The target was a YbjN domain-containing protein from Mycobacterium kubicae. Its binding site spanned several β-strands, the loops around them and the C-terminal tail.

The target had the sequence: MGEPLTTELIERYLHSRGRRYFRGQHDGEFFFVVNCGRPRMHVHLGIPGPHSDTLTLRATPASFYPVADAGTLSNRVAEWNKHNGELAAVVHGSSDPQRIGVTVSASHWVGERVRFEDFGEFVDRALGAAVELFSGLAPSDELPTQSLLQAG

The starting design, a 71-residue minibinder, had the sequence: EDIKSVQFRIKKSPPYAEFRFKDENGNIVIVELDNGKLSVYTESGDPLEFDARIVKSSDGGYYEIFIEIRQ

In silico complex, binder last:
């Protein structure tokens, strides 16, 4: 027995875990923070409308890393990806050429129905795996900047 | 320490853009991009403290902007 993947199911999940969140301009987007010490993790959960057979998840640490760490980060990410095949981690650039980031993402097919407990287990596991990755990376002492997009 | 976040994408920095986000209680937060300058405020116009982080896509096709809001 199960239920459709809806924004209502996602809100029930978030409330059940005591998570505060924002909804985006488009229906089906949810943004929240996982506070696991260092670093904090920014999470986006999404479905393309009021109902979907697929959940998208993205998680990023609330920090950047020196570009000099690119090799170490790439090796860590590649090893992590081998053990977390339903997820994908990617090393990527930032607006600052001296800093790079890491993002974990998933596109998770649930079909027409999913049990609330199974949905929650997947998201919990994905977040836990992301926390494991990000906690193992070198912490940054730099605060995020209030960047100006002047070239635009 | 009460920190919440939002994120959005842009291809290029427009002269002006406004993004609205609704929290779990129905309160609205507005992120404004004005000539490359970010600001965050409540619907009533009260400014909020925030930090911003900008991610360039791997293909260079867009920027994803992450805003941490302190409340």
């Amino acid at each position: 027995m199960g239920e459709p993947l809806t924004t209502e199911l996602i809100e029930r999940y978030l409330h059940s875990r005591g998570r505060r969140y924002f909804r985006g301009q488009h229906d089906g987007e949810f943004f929240f923070v996982v506070n696991c010490g260092r670093p904090r993790m920014h999470v986006h959960l999404g479905i393309p409308g009021p109902h979907s057979d697929t959940l998208t998840l993205r998680a990023t640490p609330a920090s950047f890393y020196p570009v000099a760490d690119a090799g170490t980060l790439s090796n860590r990410v590649a090893e992590w990806n081998k053990h977390n095949g339903e997820l994908a981690a990617v090393v990527h650039g930032s607006s600052d050429p001296q800093r790079i980031g890491v993002t974990v993402s998933a596109s998770h097919w649930v079909g027409e129905r999913v049990r609330f407990e199974d949905f929650g287990e997947f998201v919990d596991r994905a977040l836990g795996a992301a926390v494991e990755l990000f906690s193992g990376l070198a912490p940054s002492d730099e605060l995020p900047t209030q960047s100006l997009l002047q070239a635009g | 320490e009460d920190i919440k976040s939002v994120q959005f994408r842009i291809k290029k920095s427009p002269p002006y853009a406004e993004f609205r986000f609704k929290d779990e209680n129905g309160n609205i937060v507005i992120v404004e991009l004005d000539n490359g300058k970010l600001s965050v405020y409540t619907e009533s116009g009260d400014p909020l403290e925030f930090d911003a982080r900008i991610v360039k896509s791997s293909d260079g096709g867009y920027y994803e902007i992450f805003i941490e809001i302190r409340q």

The binder's first two strands lay against the target loop from R20 to G24 and the strand residues F31 and H42. Its fifth and sixth strands reached target R40, H42, T60, F64 and S95. Each trial made replacements in the working design, the best design up to that point, and was judged against it. All structures, and every gain, loss or lack of change described here, were computed rather than measured.

## Trial 1: E24S + I65V

Binder E24, in a loop, formed a salt bridge with target R20 and hydrogen bonds with the backbone of target Y21, while I65, on strand 6, only grazed target L149. E24S + I65V was predicted to diminish binding sharply, and no reliable complex emerged. Losing the salt bridge was a plausible cause, although the smaller valine might also have loosened the binder's own packing.

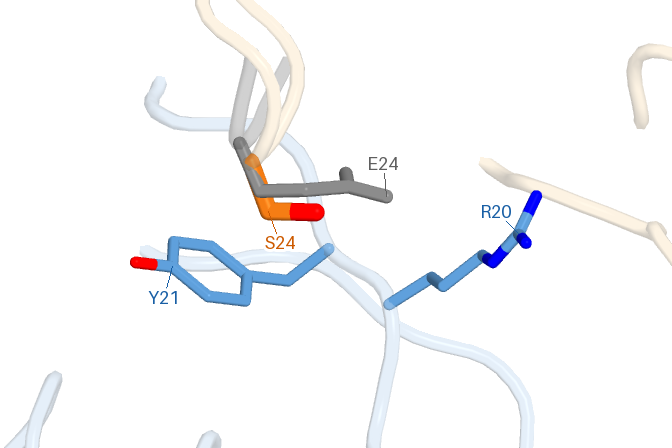
E24S beside target R20 and Y21, with the old side chain in gray, the new one in orange and target residues in blue. These views use one predicted model apiece and draw its polar contacts as dashes; the text goes by what most predictions agree on, which may be fewer bonds.

## Trial 2: E18R

E18R reversed the charge of a strand 2 residue in marginal contact with target Q25. By the model, the variant was about as likely to bind as before, and it was not kept. The arginine stayed just as peripheral, suggesting that charge mattered little there, though some contacts shifted elsewhere.

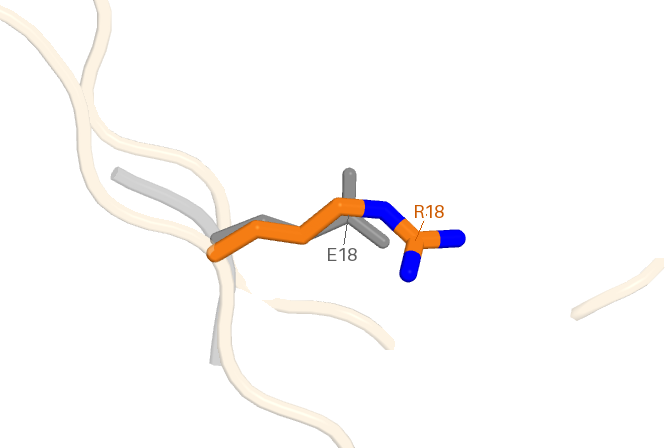
E18R, with no target residue near enough to be drawn.

## Trial 3: D2W

D2W placed tryptophan on strand 1, where aspartate had formed a salt bridge with target R20. Predicted binding was essentially unchanged, so D2 stayed. The tryptophan still rested against that arginine. Either the salt bridge contributed little or contact with the aromatic ring made up for it.

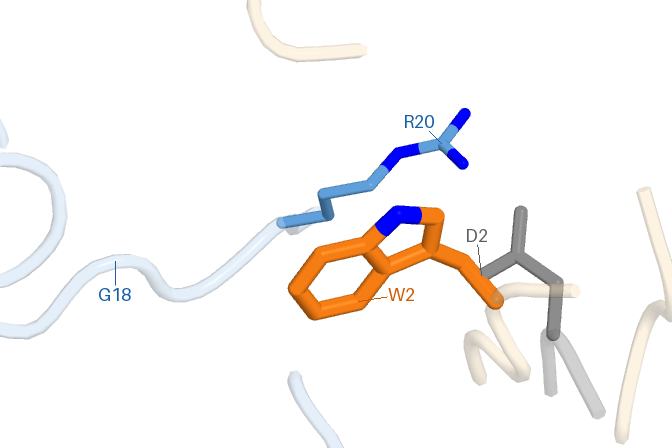
D2W with target G18 and R20.

## Trial 4: I3V + R9P

I3V + R9P altered strand 1, where I3 lay against target R40 and R9 sat near the similarly charged target R58. The model made this variant far less likely to bind and could not place it with confidence. Proline lacks the amide hydrogen needed for strand pairing, so distortion may have outweighed any relief of repulsion. The shortening of I3 could also have contributed.

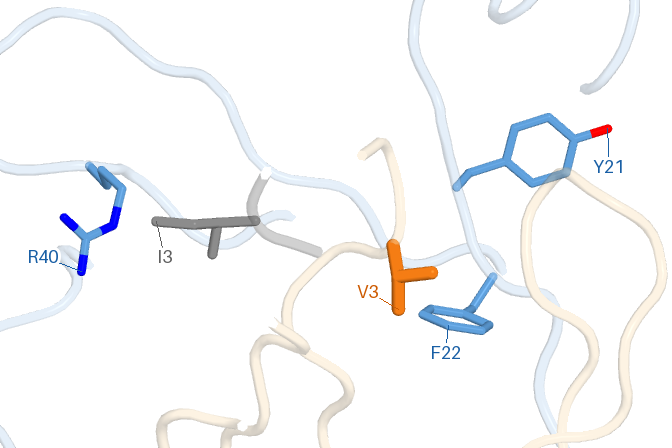
I3V laid onto the earlier design's pose, with target Y21, F22 and R40.

## Trial 5: S5P

Binder S5, in the middle of strand 1, touched target H42. On its own, S5P was predicted to diminish binding greatly. No dependable bound arrangement was found, probably because proline's constrained backbone disrupted a strand central to the interface.

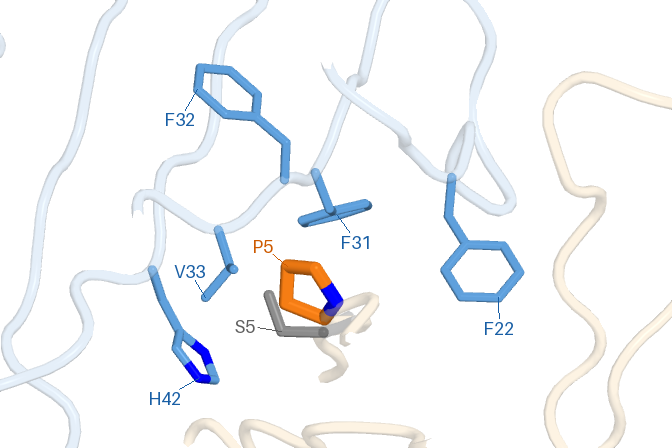
S5P among target F22, F31, F32, V33 and H42.

## Trial 6: S5F + K22T

S5F + K22T changed the same serine beside target H42, together with a strand 2 lysine whose backbone paired with that of target R23. The pair was predicted to boost binding greatly and was carried into the working design.

Binder F5 nestled against target F31, F32, H42 and V43, while T22 preserved the backbone pairing. Elsewhere, the backbone of binder R20 gained a hydrogen bond to target Q25, and binder Q7, F50 and F66 lost contact with target H44, Q146 and H42, respectively. The phenyl ring probably covered a largely aromatic patch that serine was too small to fill. However, threonine favors β-strands and may have helped, and neither replacement was tested alone.

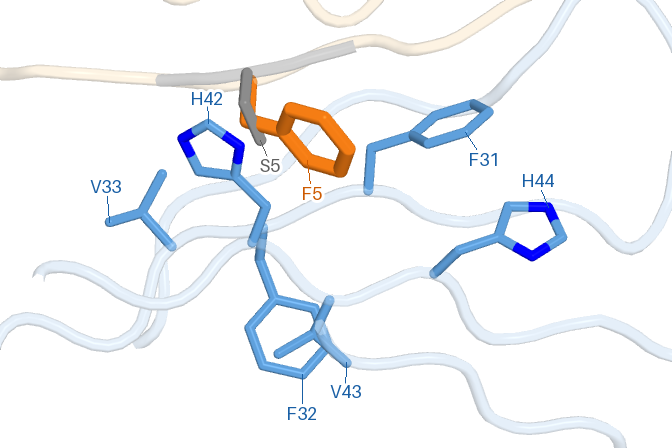
S5F among target F31, F32, V33, H42, V43 and H44.

## Trial 7: F50L + R53L

Both replacements in F50L + R53L fell on strand 5. F50 then had no stable target contact, whereas R53 hydrogen-bonded to target H42, T60 and the P61 backbone and lay against A62 and F64. The variant was less likely to bind, by the model, and was set aside.

L50 found no partner, L53 merely brushed target Q150, and binder I54 and V55 lost their packing against target S95, F64 and H92. The likeliest explanation was that leucine could not reproduce the polar network with which arginine had held this strand in place.

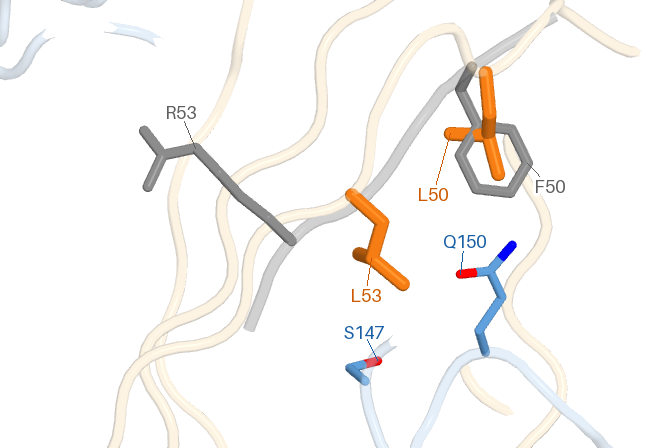
F50L + R53L, with the old binder laid onto the new pose beside target S147 and Q150.

## Trial 8: R20K + L38M

Binder R20, on strand 2, bonded through its backbone to target Q25, and L38, on strand 4, touched target L149. R20K + L38M left predicted binding about level and was not adopted. Lysine kept the hydrogen bond, as expected of a main-chain interaction. Methionine made no lasting target contact, which suggested that the leucine's contact was dispensable.

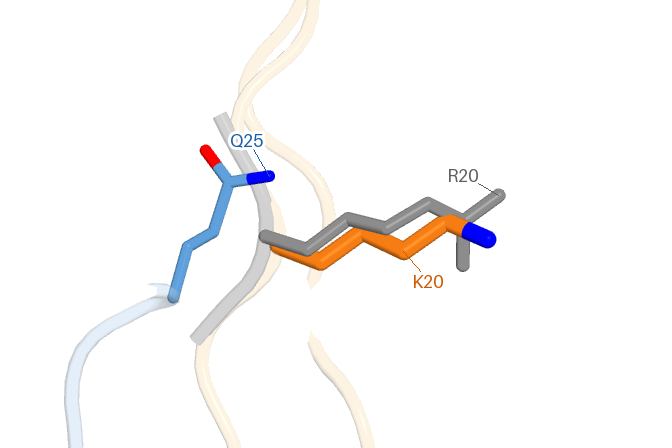
Binder R20K beside target Q25.

## Trial 9: K56A

K56A trimmed a strand 5 lysine that rested on target S95. The model registered no appreciable change, and the lysine was retained. Alanine only skimmed target S94 and S95, so the long side chain had apparently added little.

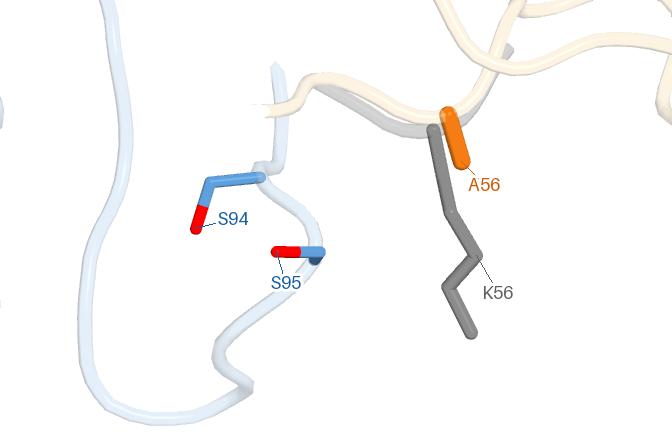
K56A beside target S94 and S95.

## Trial 10: K4R

Binder K4, on strand 1, lay against target F22 and R20, close to the latter's positive charge. K4R was predicted to boost binding, and the variant became the working design. Arginine kept those contacts, including the proximity of like charges, and added a hydrogen bond to the backbone of target Y21. Its longer reach and broad guanidinium group probably gave access to a carbonyl that lysine had not engaged.

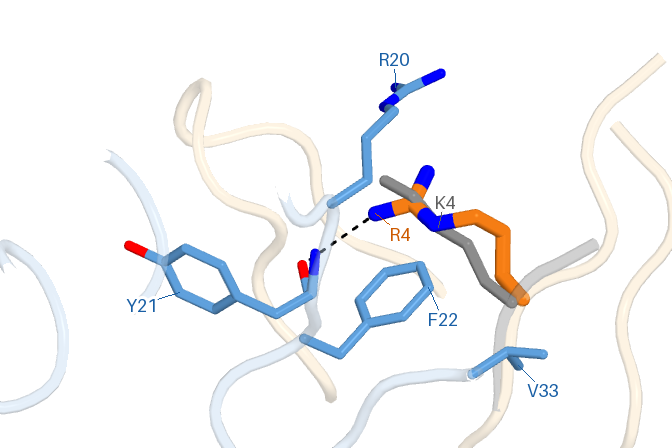
K4R with target R20, Y21, F22 and V33.

## Trial 11: I3L + F50I

I3L + F50I replaced the isoleucine against target R40 and the phenylalanine that now touched target A151. By the model, the variant was much less likely to bind, and it yielded no trustworthy complex to inspect. Leucine lacks the β-branching that suits isoleucine to a strand, and the earlier valine lacked its bulk. Position 3 may therefore have needed isoleucine's particular shape, but a second replacement confounded both trials.

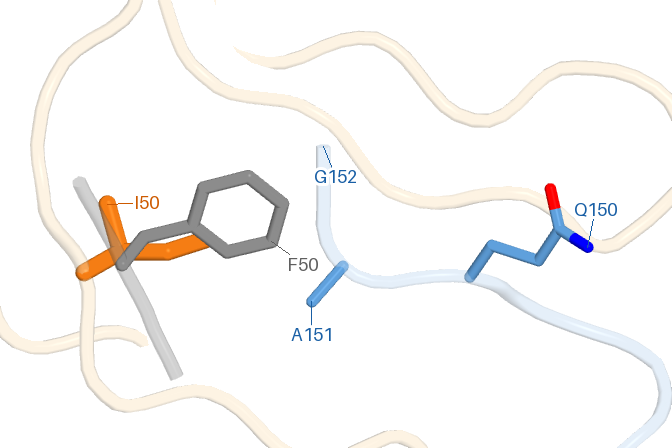
F50I laid onto the earlier design's pose, with target Q150, A151 and G152.

## Trial 12: D2E

D2E lengthened the acidic side chain paired with target R20. The predicted effect was neutral, and the replacement was not kept. Glutamate maintained the salt bridge, and binder D23 gained one to the same arginine. Taken with D2W, this pointed to a permissive position.

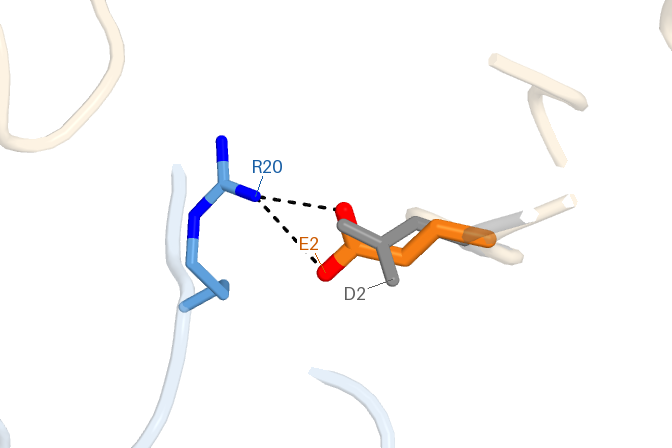
D2E beside target R20.

## Trial 13: E18R

E18R was tried again in the updated working design, where the glutamate still scarcely reached target Q25. Binding was predicted to stay much the same, and E18 remained. Arginine again made only glancing contact with Q25, consistent with a position at the rim of the interface.

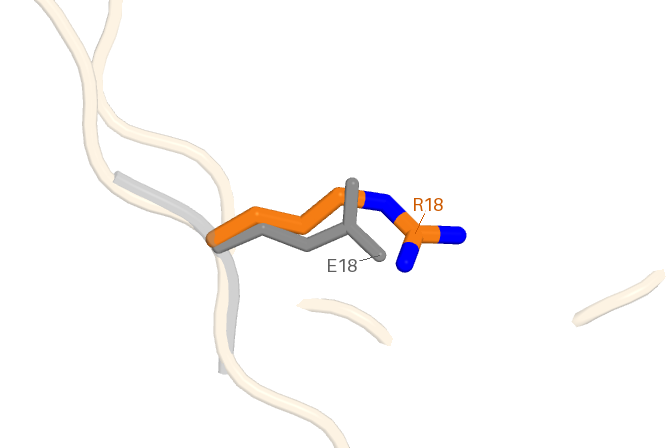
E18R, with no target residue within drawing distance.

## Trial 14: L38F

L38F enlarged the strand 4 leucine that met target L149. The variant was about equally likely to bind, by the model, and was not taken forward. Phenylalanine only grazed target Q146 and S147, while binder Y63 gained a hydrogen bond to the target Q150 backbone. Small gains and losses around the tail may have cancelled.

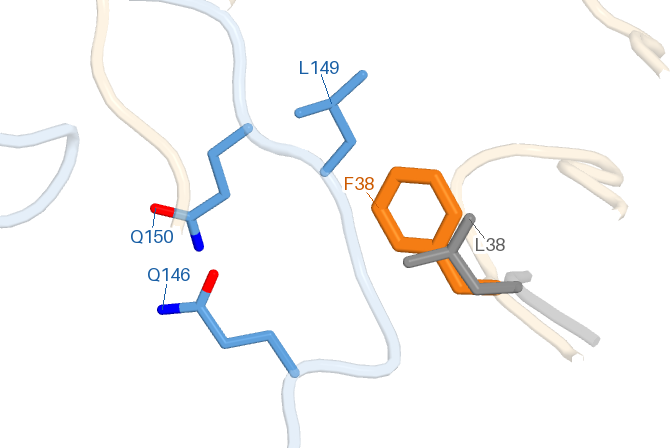
L38F with target Q146, L149 and Q150.

## Trial 15: K56E

K56E reversed the charge of a lysine that by now only lightly touched target S94 and S95. Predicted binding hardly moved, and the working design stood. Glutamate made the same faint contacts, supporting the inference from alanine that neither length nor charge counted for much here.

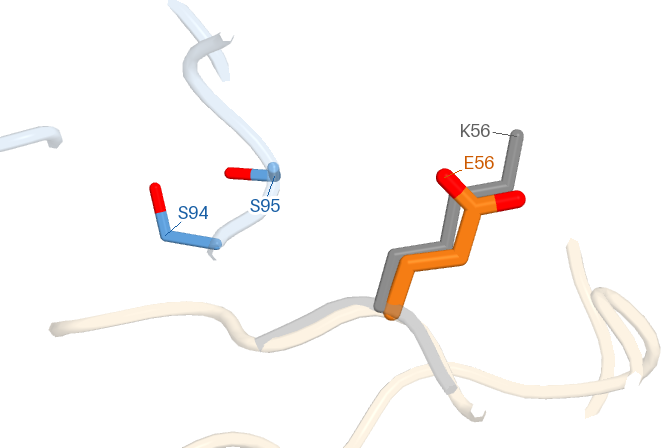
K56E beside target S94 and S95.

## Trial 16: K37R + F50R

Binder K37, on strand 4, brushed target Q150, and F50 rested on target A151. K37R + F50R had no clear effect on predicted binding and was not retained. Neither arginine held a target contact, and binder L38 and I54 lost their packing against target L149. The tail thus seemed to contribute little. Tolerance of arginine at position 50 also cast more suspicion on I3L and R53L in the earlier pairs, without settling either case.

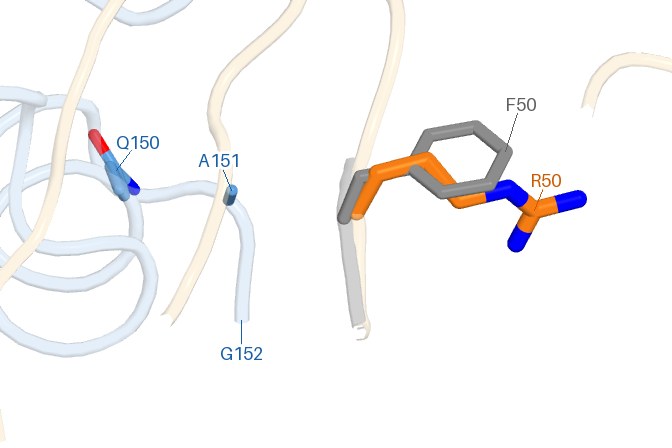
F50R with target Q150, A151 and G152.

## Trial 17: F5W + I65L

F5W + I65L enlarged the ring seated on target F31, F32, H42 and V43 and altered the isoleucine at the fringe of target L149. The combination was predicted to diminish binding and was dropped.

Tryptophan additionally reached target V33 and H44 and hydrogen-bonded to the F32 and V43 backbones, while L65 had no persistent target contact. Despite some new packing elsewhere, binder R4 lost its hydrogen bond to target Y21, R53 lost its bond to target H42, and F21 parted from target F31. The larger ring may have gained its contacts by displacing useful neighbors, though an effect of I65L could not be excluded.

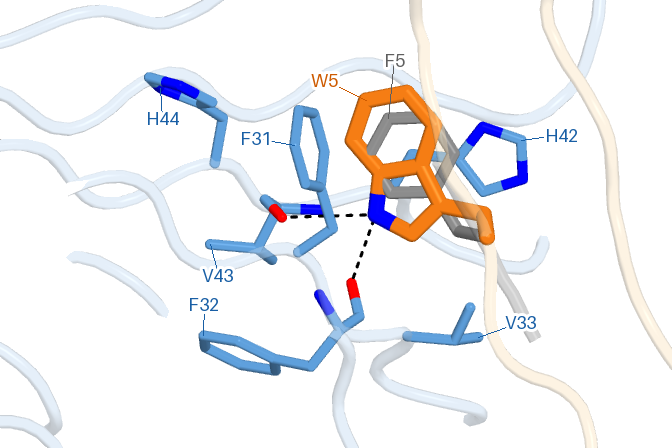
F5W among target F31, F32, V33, H42, V43 and H44.

## Trial 18: Y63W

Y63W replaced a strand 6 tyrosine that had no consistent contact with the target. The model found binding about as likely as before, so tyrosine stayed. Tryptophan likewise failed to engage the target, and its extra surface apparently went unused.

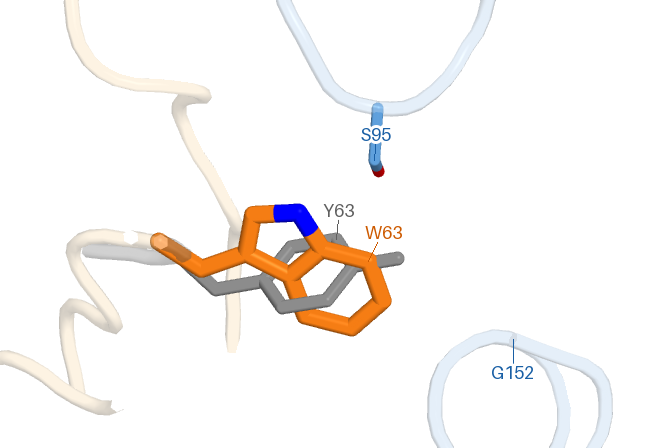
Y63W with target S95 and G152.

## The resulting design and its interface

The best design overall carried K4R + S5F + K22T. By the model, it was far more likely to bind than the starting design, and its interface was predicted with confidence.

Its sequence was: EDIRFVQFRIKKSPPYAEFRFTDENGNIVIVELDNGKLSVYTESGDPLEFDARIVKSSDGGYYEIFIEIRQ

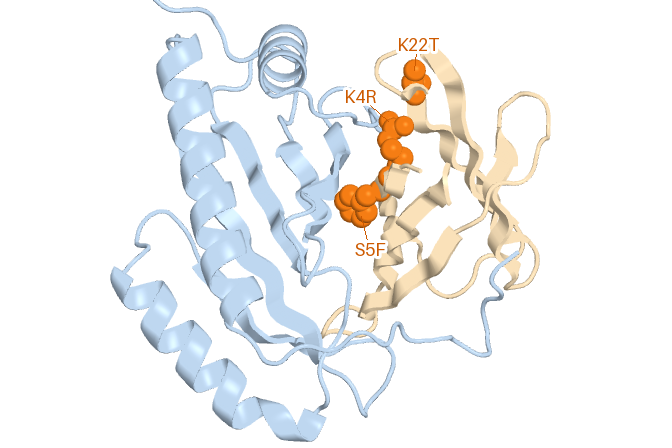
The whole final complex, with the target in pale blue, the binder in pale orange and the side chains changed by K4R + S5F + K22T as orange spheres.

The predictions favored an interface carried by binder strands 1, 2 and 5. On strand 1, they favored arginine at position 4 to reach the target Y21 backbone, and phenylalanine at position 5 to cover target F31, F32, H42 and V43. The phenylalanine's benefit was seen only alongside threonine at position 22, whose backbone paired with target R23. Less certainly, because the evidence came from paired replacements, they favored keeping isoleucine at position 3 against target R40, glutamate at position 24 opposite target R20, and arginine at position 53 to bond with target H42, T60 and P61.

Binder positions 2, 18, 20, 37, 38, 56 and 63 accepted the replacements tried without benefit, and contacts with the target's tail appeared optional. The predictions argued against proline in strand 1 and, more tentatively, against tryptophan at position 5, changes to I65, or removal of the charged side chains at positions 24 and 53. Overall, they favored regular strands whose side chains filled the target's aromatic patch while leaving the surrounding hydrogen bonds intact.